Editing a nanobody against an FeoA-like protein

The target is a ferrous iron transporter FeoA-like domain-containing protein from Eggerthellaceae.

Target sequence: MGDEVMVLSEVKKNGVYHVKHLDGSDDLNRHLENLGFVPGESVTVVSRIAGNVIVNVKGSRVALSSELARNIVI

Starting nanobody, numbered sequentially: QVQLQESGGGLVAAGGSLRLSCAASGNIASIFSVGWYRQAPGKERELVASINSNGATDYADSVKGRFTISRDNAKNTVYLAMASLKPEDTAVYYCAANVPEGPGRFAGISILTQYWGQGTQVTVSS

This is the structural model for those sequences.
């Protein structure tokens, strides 16, 4: 149990965050890693709309649902 | 395959209002969301407001309560109504559309391509 766990779905401000680790299933984690969500990688939150987060990571713009963004610890 | 054209910019006194329009053409059914951005001289382009295909909206803190983004689906146009304008709002305003690239492996993850308009100048005099 982490006392200060923050997940990408919980961010309140746009800006730059850094990935700590992934908490999803093996298949989901592998897919997210292939998109660039790896420990230490910068993730720039561009927009947060109705539970969706739009981010820039590794030169790609990615929309994530809240359900999937909760698996990305920052 | 999405084209965007902004209009409605101009010179306005502080405290005044303007409404910007972003007319979309091409494969507009594919648009996930539309955002209004602004860039003042010497500053980075920043998102000021966005609206997704379901009508949900989000705003930068600096414009909340003063700017309203809306969409007219019959005209394929997104608007930015700007009220209580301040000299700090002076910038070139751009609209941008985010369009998903094909079907993803997971529901809830989409890679987006972003299409931009040419921009419209808003100048707020003090």

All structures and binding changes here are a computer model's predictions, not observations.

After the edit N to I at binder position 98, in CDR3, how does binding compare with the starting design?

Result: It is predicted to bind far worse. The binder's N98 only grazes target I54 and R61, and with isoleucine no reliable pose emerges. A hydrophobic side chain may be a poor neighbour for that charged arginine.

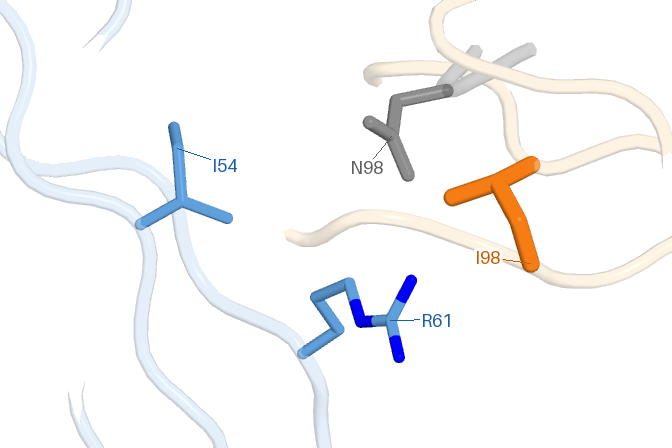
N to I at position 98 near target I54 and R61, with the old side chain gray, the new one orange and target residues blue. These views use one predicted model apiece and draw its polar contacts as dashes; some don't hold up in repeat predictions, and the text doesn't count them.

Do three CDR3 edits, F to L at position 106, G to L at 108 and Q to I at 114, strengthen binding?

Result: No, predicted binding gets far weaker. Originally, binder F106 rests against target D27, L28 and H31, G108 hydrogen-bonds backbone to backbone with target S65, and Q114 hydrogen-bonds to target R61. The edited binder cannot be placed confidently, and no single edit can be blamed.

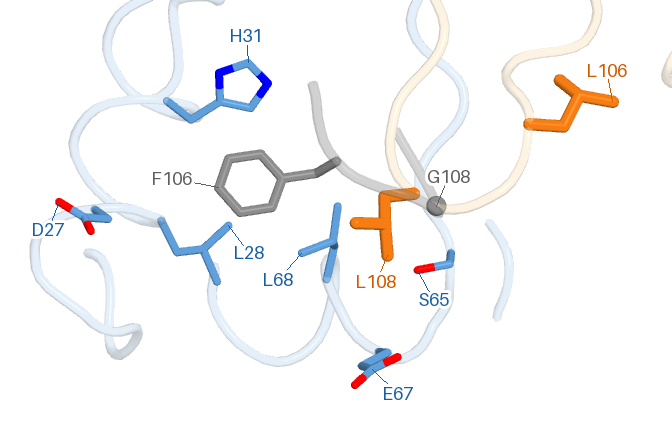
F to L at position 106 and G to L at 108, with target D27, L28, H31, S65, E67 and L68.

Does F to N at binder position 106, alone, damage binding?

Result: It does; predicted binding suffers, and the pose becomes uncertain. Small, polar asparagine probably cannot cover the helical target surface at D27, L28 and H31 as the ring does.

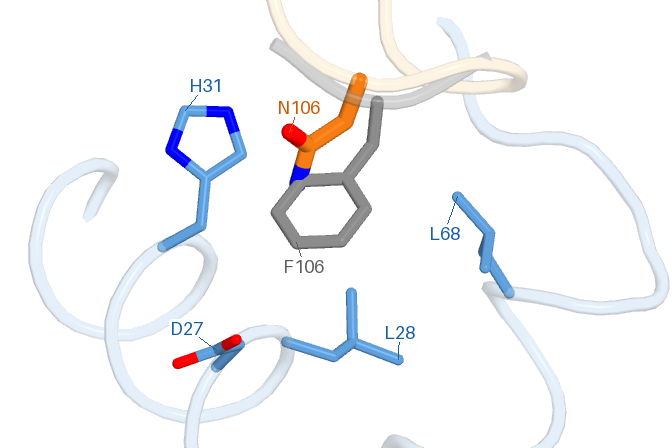
F to N at position 106, with target D27, L28, H31 and L68.

Following S to L at position 110 in CDR3, how does the binder compare?

Result: It is predicted to bind better, and becomes the working design. Both residues make the same backbone hydrogen bond with target A63, so the contacts do not explain the gain. Leucine may favor the extended shape needed to pair with this target strand.

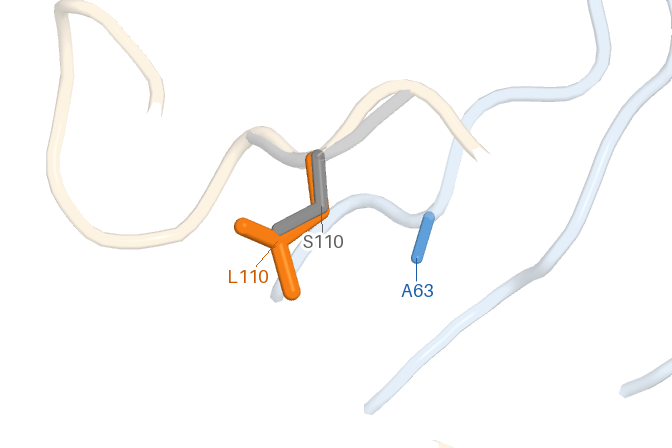
S to L at position 110, beside target A63.

Does L to A at position 112 in CDR3 strengthen binding?

Result: No, the model expects far weaker binding and finds no dependable pose. Binder L112 lies against target I54, R61 and A63, and its backbone bonds to that of R61. Alanine could keep the backbone bond, so lost side-chain packing is the likelier cause.

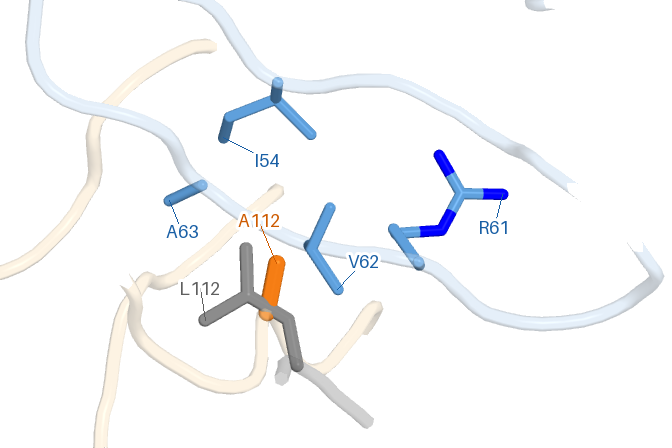
L to A at position 112, with target I54, R61, V62 and A63.

Is binding damaged by T to I at position 57 in CDR2, together with G to A at 108 and L to I at 112 in CDR3?

Result: It is; predicted binding suffers greatly, leaving no clear pose. Binder T57 has no lasting target contact, whereas G108 and L112 both pair with the target's backbone. An added methyl or shifted branch might disturb that pairing, but the effects cannot be separated.

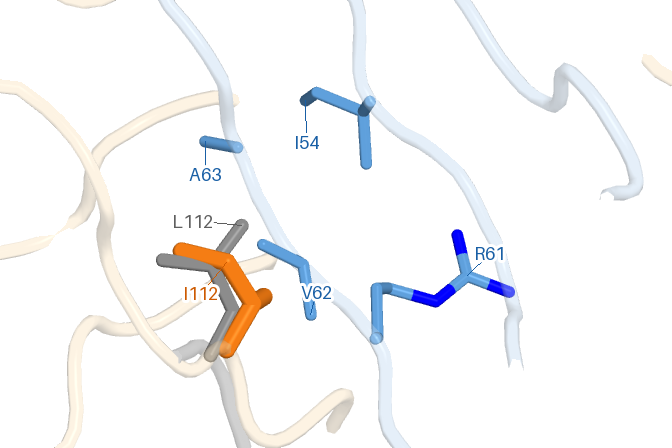
L to I at position 112, with target I54, R61, V62 and A63.

With N to D at binder position 98, how does binding compare with the working design?

Result: It is predicted to be far better, and this edit joins L110 in the working design. Where asparagine hardly reaches target R61, aspartate forms a salt bridge with it. Binder framework residue Y37 gains a hydrogen bond to R61, while binder Q114 loses its own. Charge pairing probably drives the gain, since the side chain's size scarcely changes.

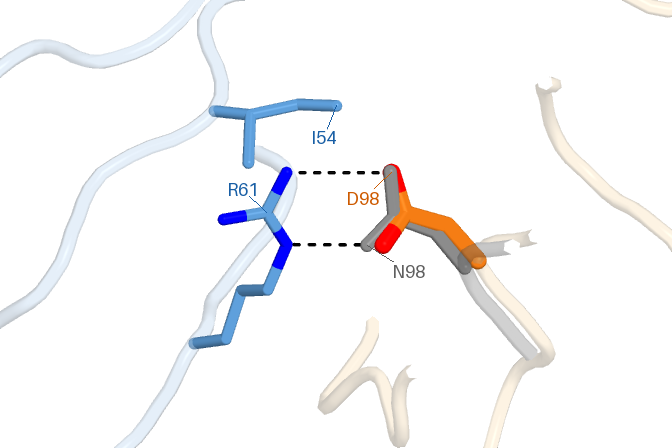
N to D at position 98, near target I54 and R61.

Do D to Q at position 58 in CDR2, F to T at 106 and L to E at 112 strengthen binding?

Result: No, predicted binding gets far weaker, with no trustworthy pose. The edits remove the charge behind binder D58's salt bridge with target R48, the ring against target H31 and the leucine against target I54. Any of these could matter.

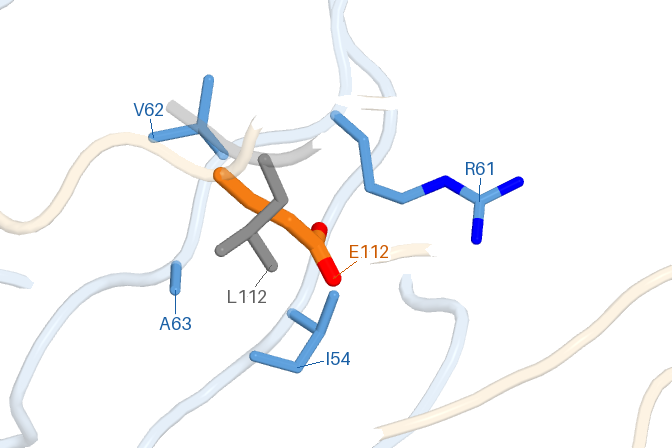
L to E at position 112, with target I54, R61, V62 and A63.

Does F to K at position 32 in CDR1 damage binding?

Result: It does; predicted binding falls steeply. Binder F32 sits against target N52, I54 and A63, while lysine finds no stable contact. This largely nonpolar patch seems to suit a ring better than a flexible, charged chain. A new contact between binder I109 and target H31 does not compensate.

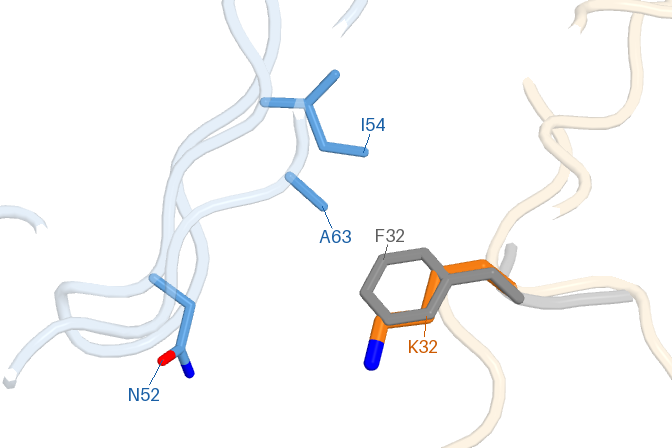
F to K at position 32, with target N52, I54 and A63.

Following N to S at position 52 in CDR2, with F to Y at 106 and A to P at 107 in CDR3, how does the binder compare?

Result: It is predicted to bind better, and all three edits enter the working design. Binder S52 touches target I49 as asparagine does, and P107 gives up alanine's faint contact with target L68. Binder Y106 nestles against target L28, H31 and L68, adding hydrogen bonds to target D27 and the backbone of L28. Those bonds are conspicuous, but this design cannot show which edit helps.

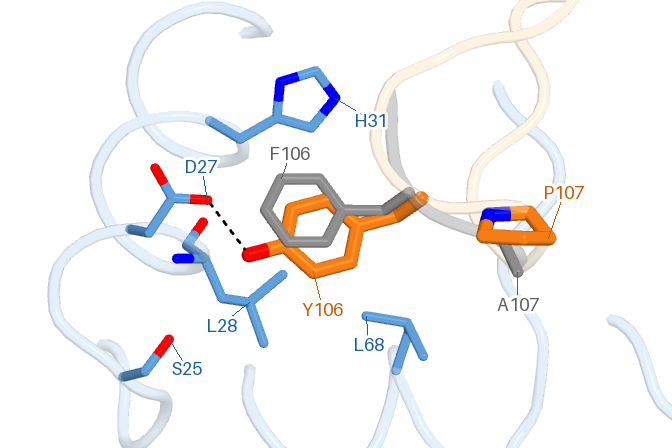
F to Y at position 106 and A to P at 107, with target S25, D27, L28, H31 and L68.

Does D to W at binder position 98 strengthen binding?

Result: No, predicted binding gets far weaker. Tryptophan leans on target R61 but cannot form the salt bridge, and binder Y37's hydrogen bond and Q114's packing with R61 also go. As with isoleucine, bulk appears no substitute for negative charge.

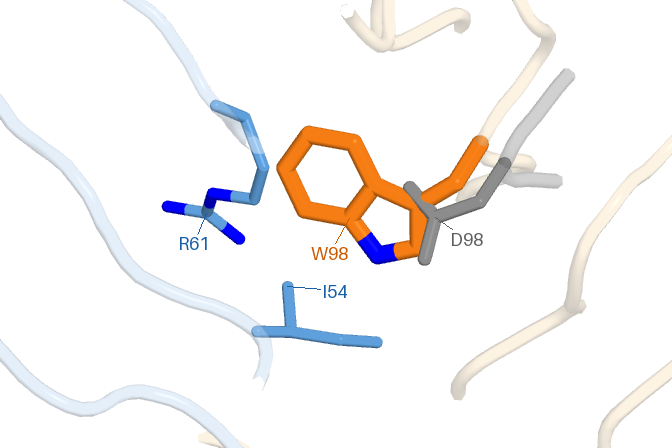
D to W at position 98, near target I54 and R61.

Does I to D at position 111 in CDR3 damage binding?

Result: It does; predicted binding suffers. Binder I111 packs against target L35, whereas aspartate only brushes L35, R61 and V62, probably a poor match for the two nonpolar side chains. Neighbouring binder residues gain some packing, but Y106 loses its hydrogen bonds and R105 its salt bridge with target D27.

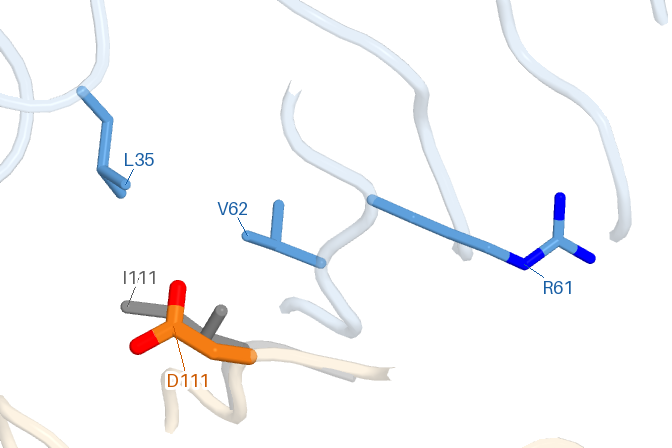
I to D at position 111, with target L35, R61 and V62.

After I to Y at position 109 in CDR3, how does the binder compare?

Result: It is predicted to bind worse. Binder I109 fits among target L32, L64 and L68. Tyrosine keeps L68 but otherwise shifts to target H31, L35 and V62, hydrogen-bonding to H31, while binder R105 and Y106 lose their polar links. The ring may be too large for this leucine-lined spot.

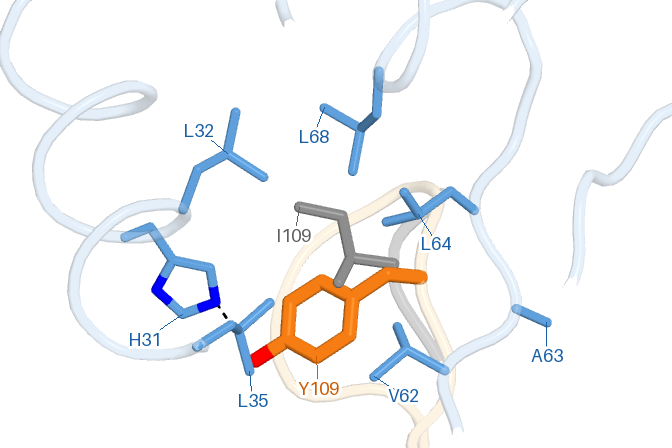
I to Y at position 109, with target H31, L32, L35, V62, A63, L64 and L68.

Does G to P at position 104 in CDR3 strengthen binding?

Result: No, predicted binding stays about the same, and the working design keeps glycine. Neither residue holds a contact with the target. Binder R105's salt bridge and Y106's hydrogen bonds vanish here too, suggesting that their loss need not be costly.

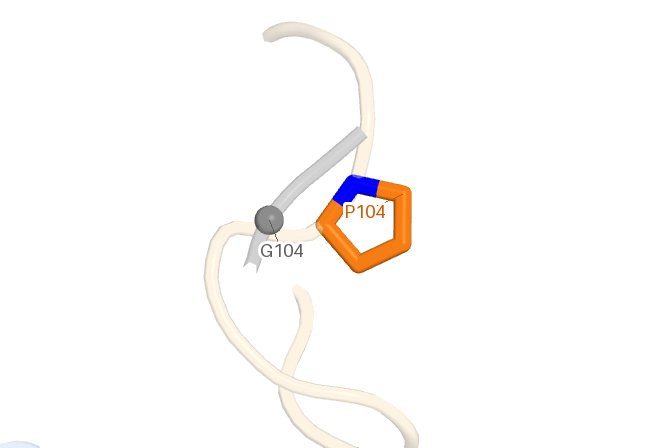
G to P at position 104, with no target residue close enough to draw.

Is binding damaged by A to S at position 29 in CDR1, N to G at 54 in CDR2 and I to D at 111?

Result: It is; predicted binding suffers. Binder position 29 stays clear of the target, and 54 loses a marginal contact with target A50. Binder D111 again gives up close packing against target L35 and, given its effect alone, could account for the decline.

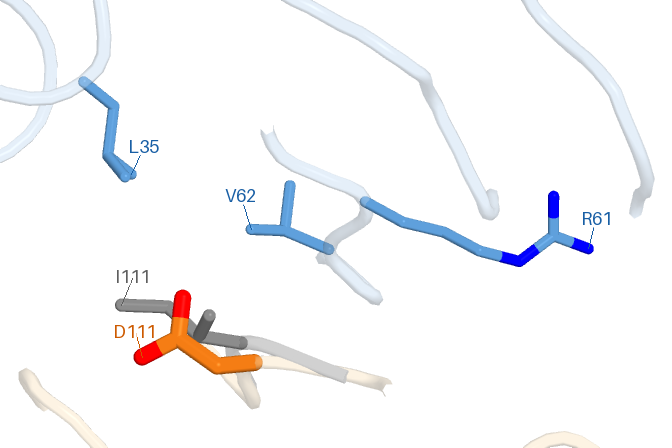
I to D at position 111, with target L35, R61 and V62.

Following Y to F at binder position 106, how does binding compare?

Result: It is predicted to be comparable, and the working design keeps tyrosine. Phenylalanine loses both hydrogen bonds but still covers target D27, L28 and H31. The ring thus seems to matter more than the hydroxyl, and the earlier gain may owe something to binder S52 or P107.

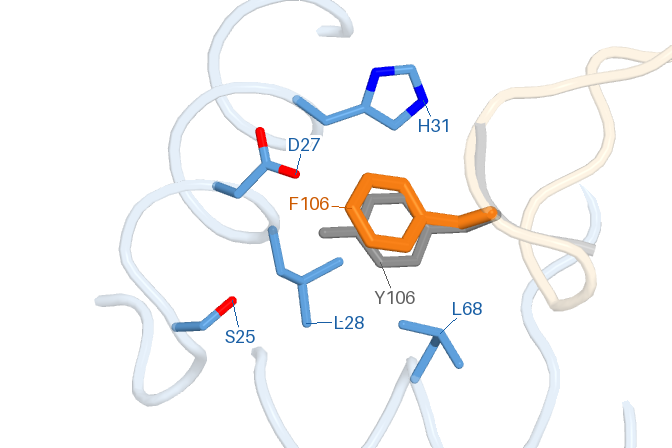
Y to F at position 106, with target S25, D27, L28, H31 and L68.

The best design carries N to S at position 52, N to D at 98, F to Y at 106, A to P at 107 and S to L at 110. It has a confidently modelled interface and is predicted to bind far better than the start.

Final sequence: QVQLQESGGGLVAAGGSLRLSCAASGNIASIFSVGWYRQAPGKERELVASISSNGATDYADSVKGRFTISRDNAKNTVYLAMASLKPEDTAVYYCAADVPEGPGRYPGILILTQYWGQGTQVTVSS

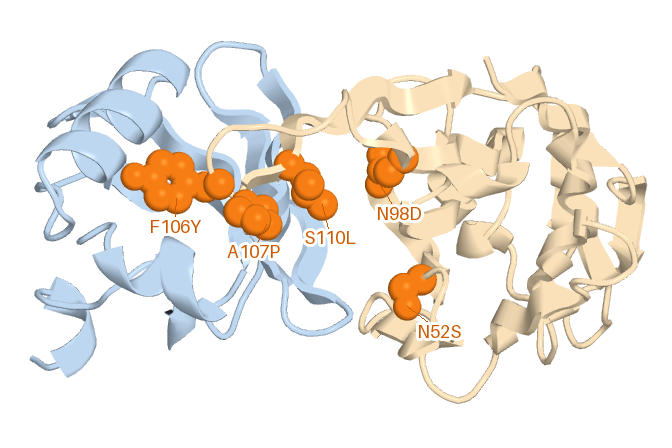
The final complex, with the target pale blue, the binder pale orange and side chains that differ from the start as orange spheres.

For this target, the predictions favor a CDR3 that pairs its backbone with target S65, A63 and R61 through binder positions 108, 110 and 112. They favor leucine over serine at 110 and, above all, aspartate at 98 facing target R61. Around these, the binder does best with an aromatic ring at 106 against target L28 and H31, isoleucines at 109 and 111 against the target's leucines, and L112 and F32 over the target strands around A63.

The predictions argue against hydrophobic bulk at binder position 98, lysine at 32, aspartate at 111, tyrosine at 109, and shrinking 106 or 112. Keeping G108 is prudent, though it is changed only alongside other edits. Extra hydrogen bonds near target D27 appear less valuable than preserving the nonpolar fit.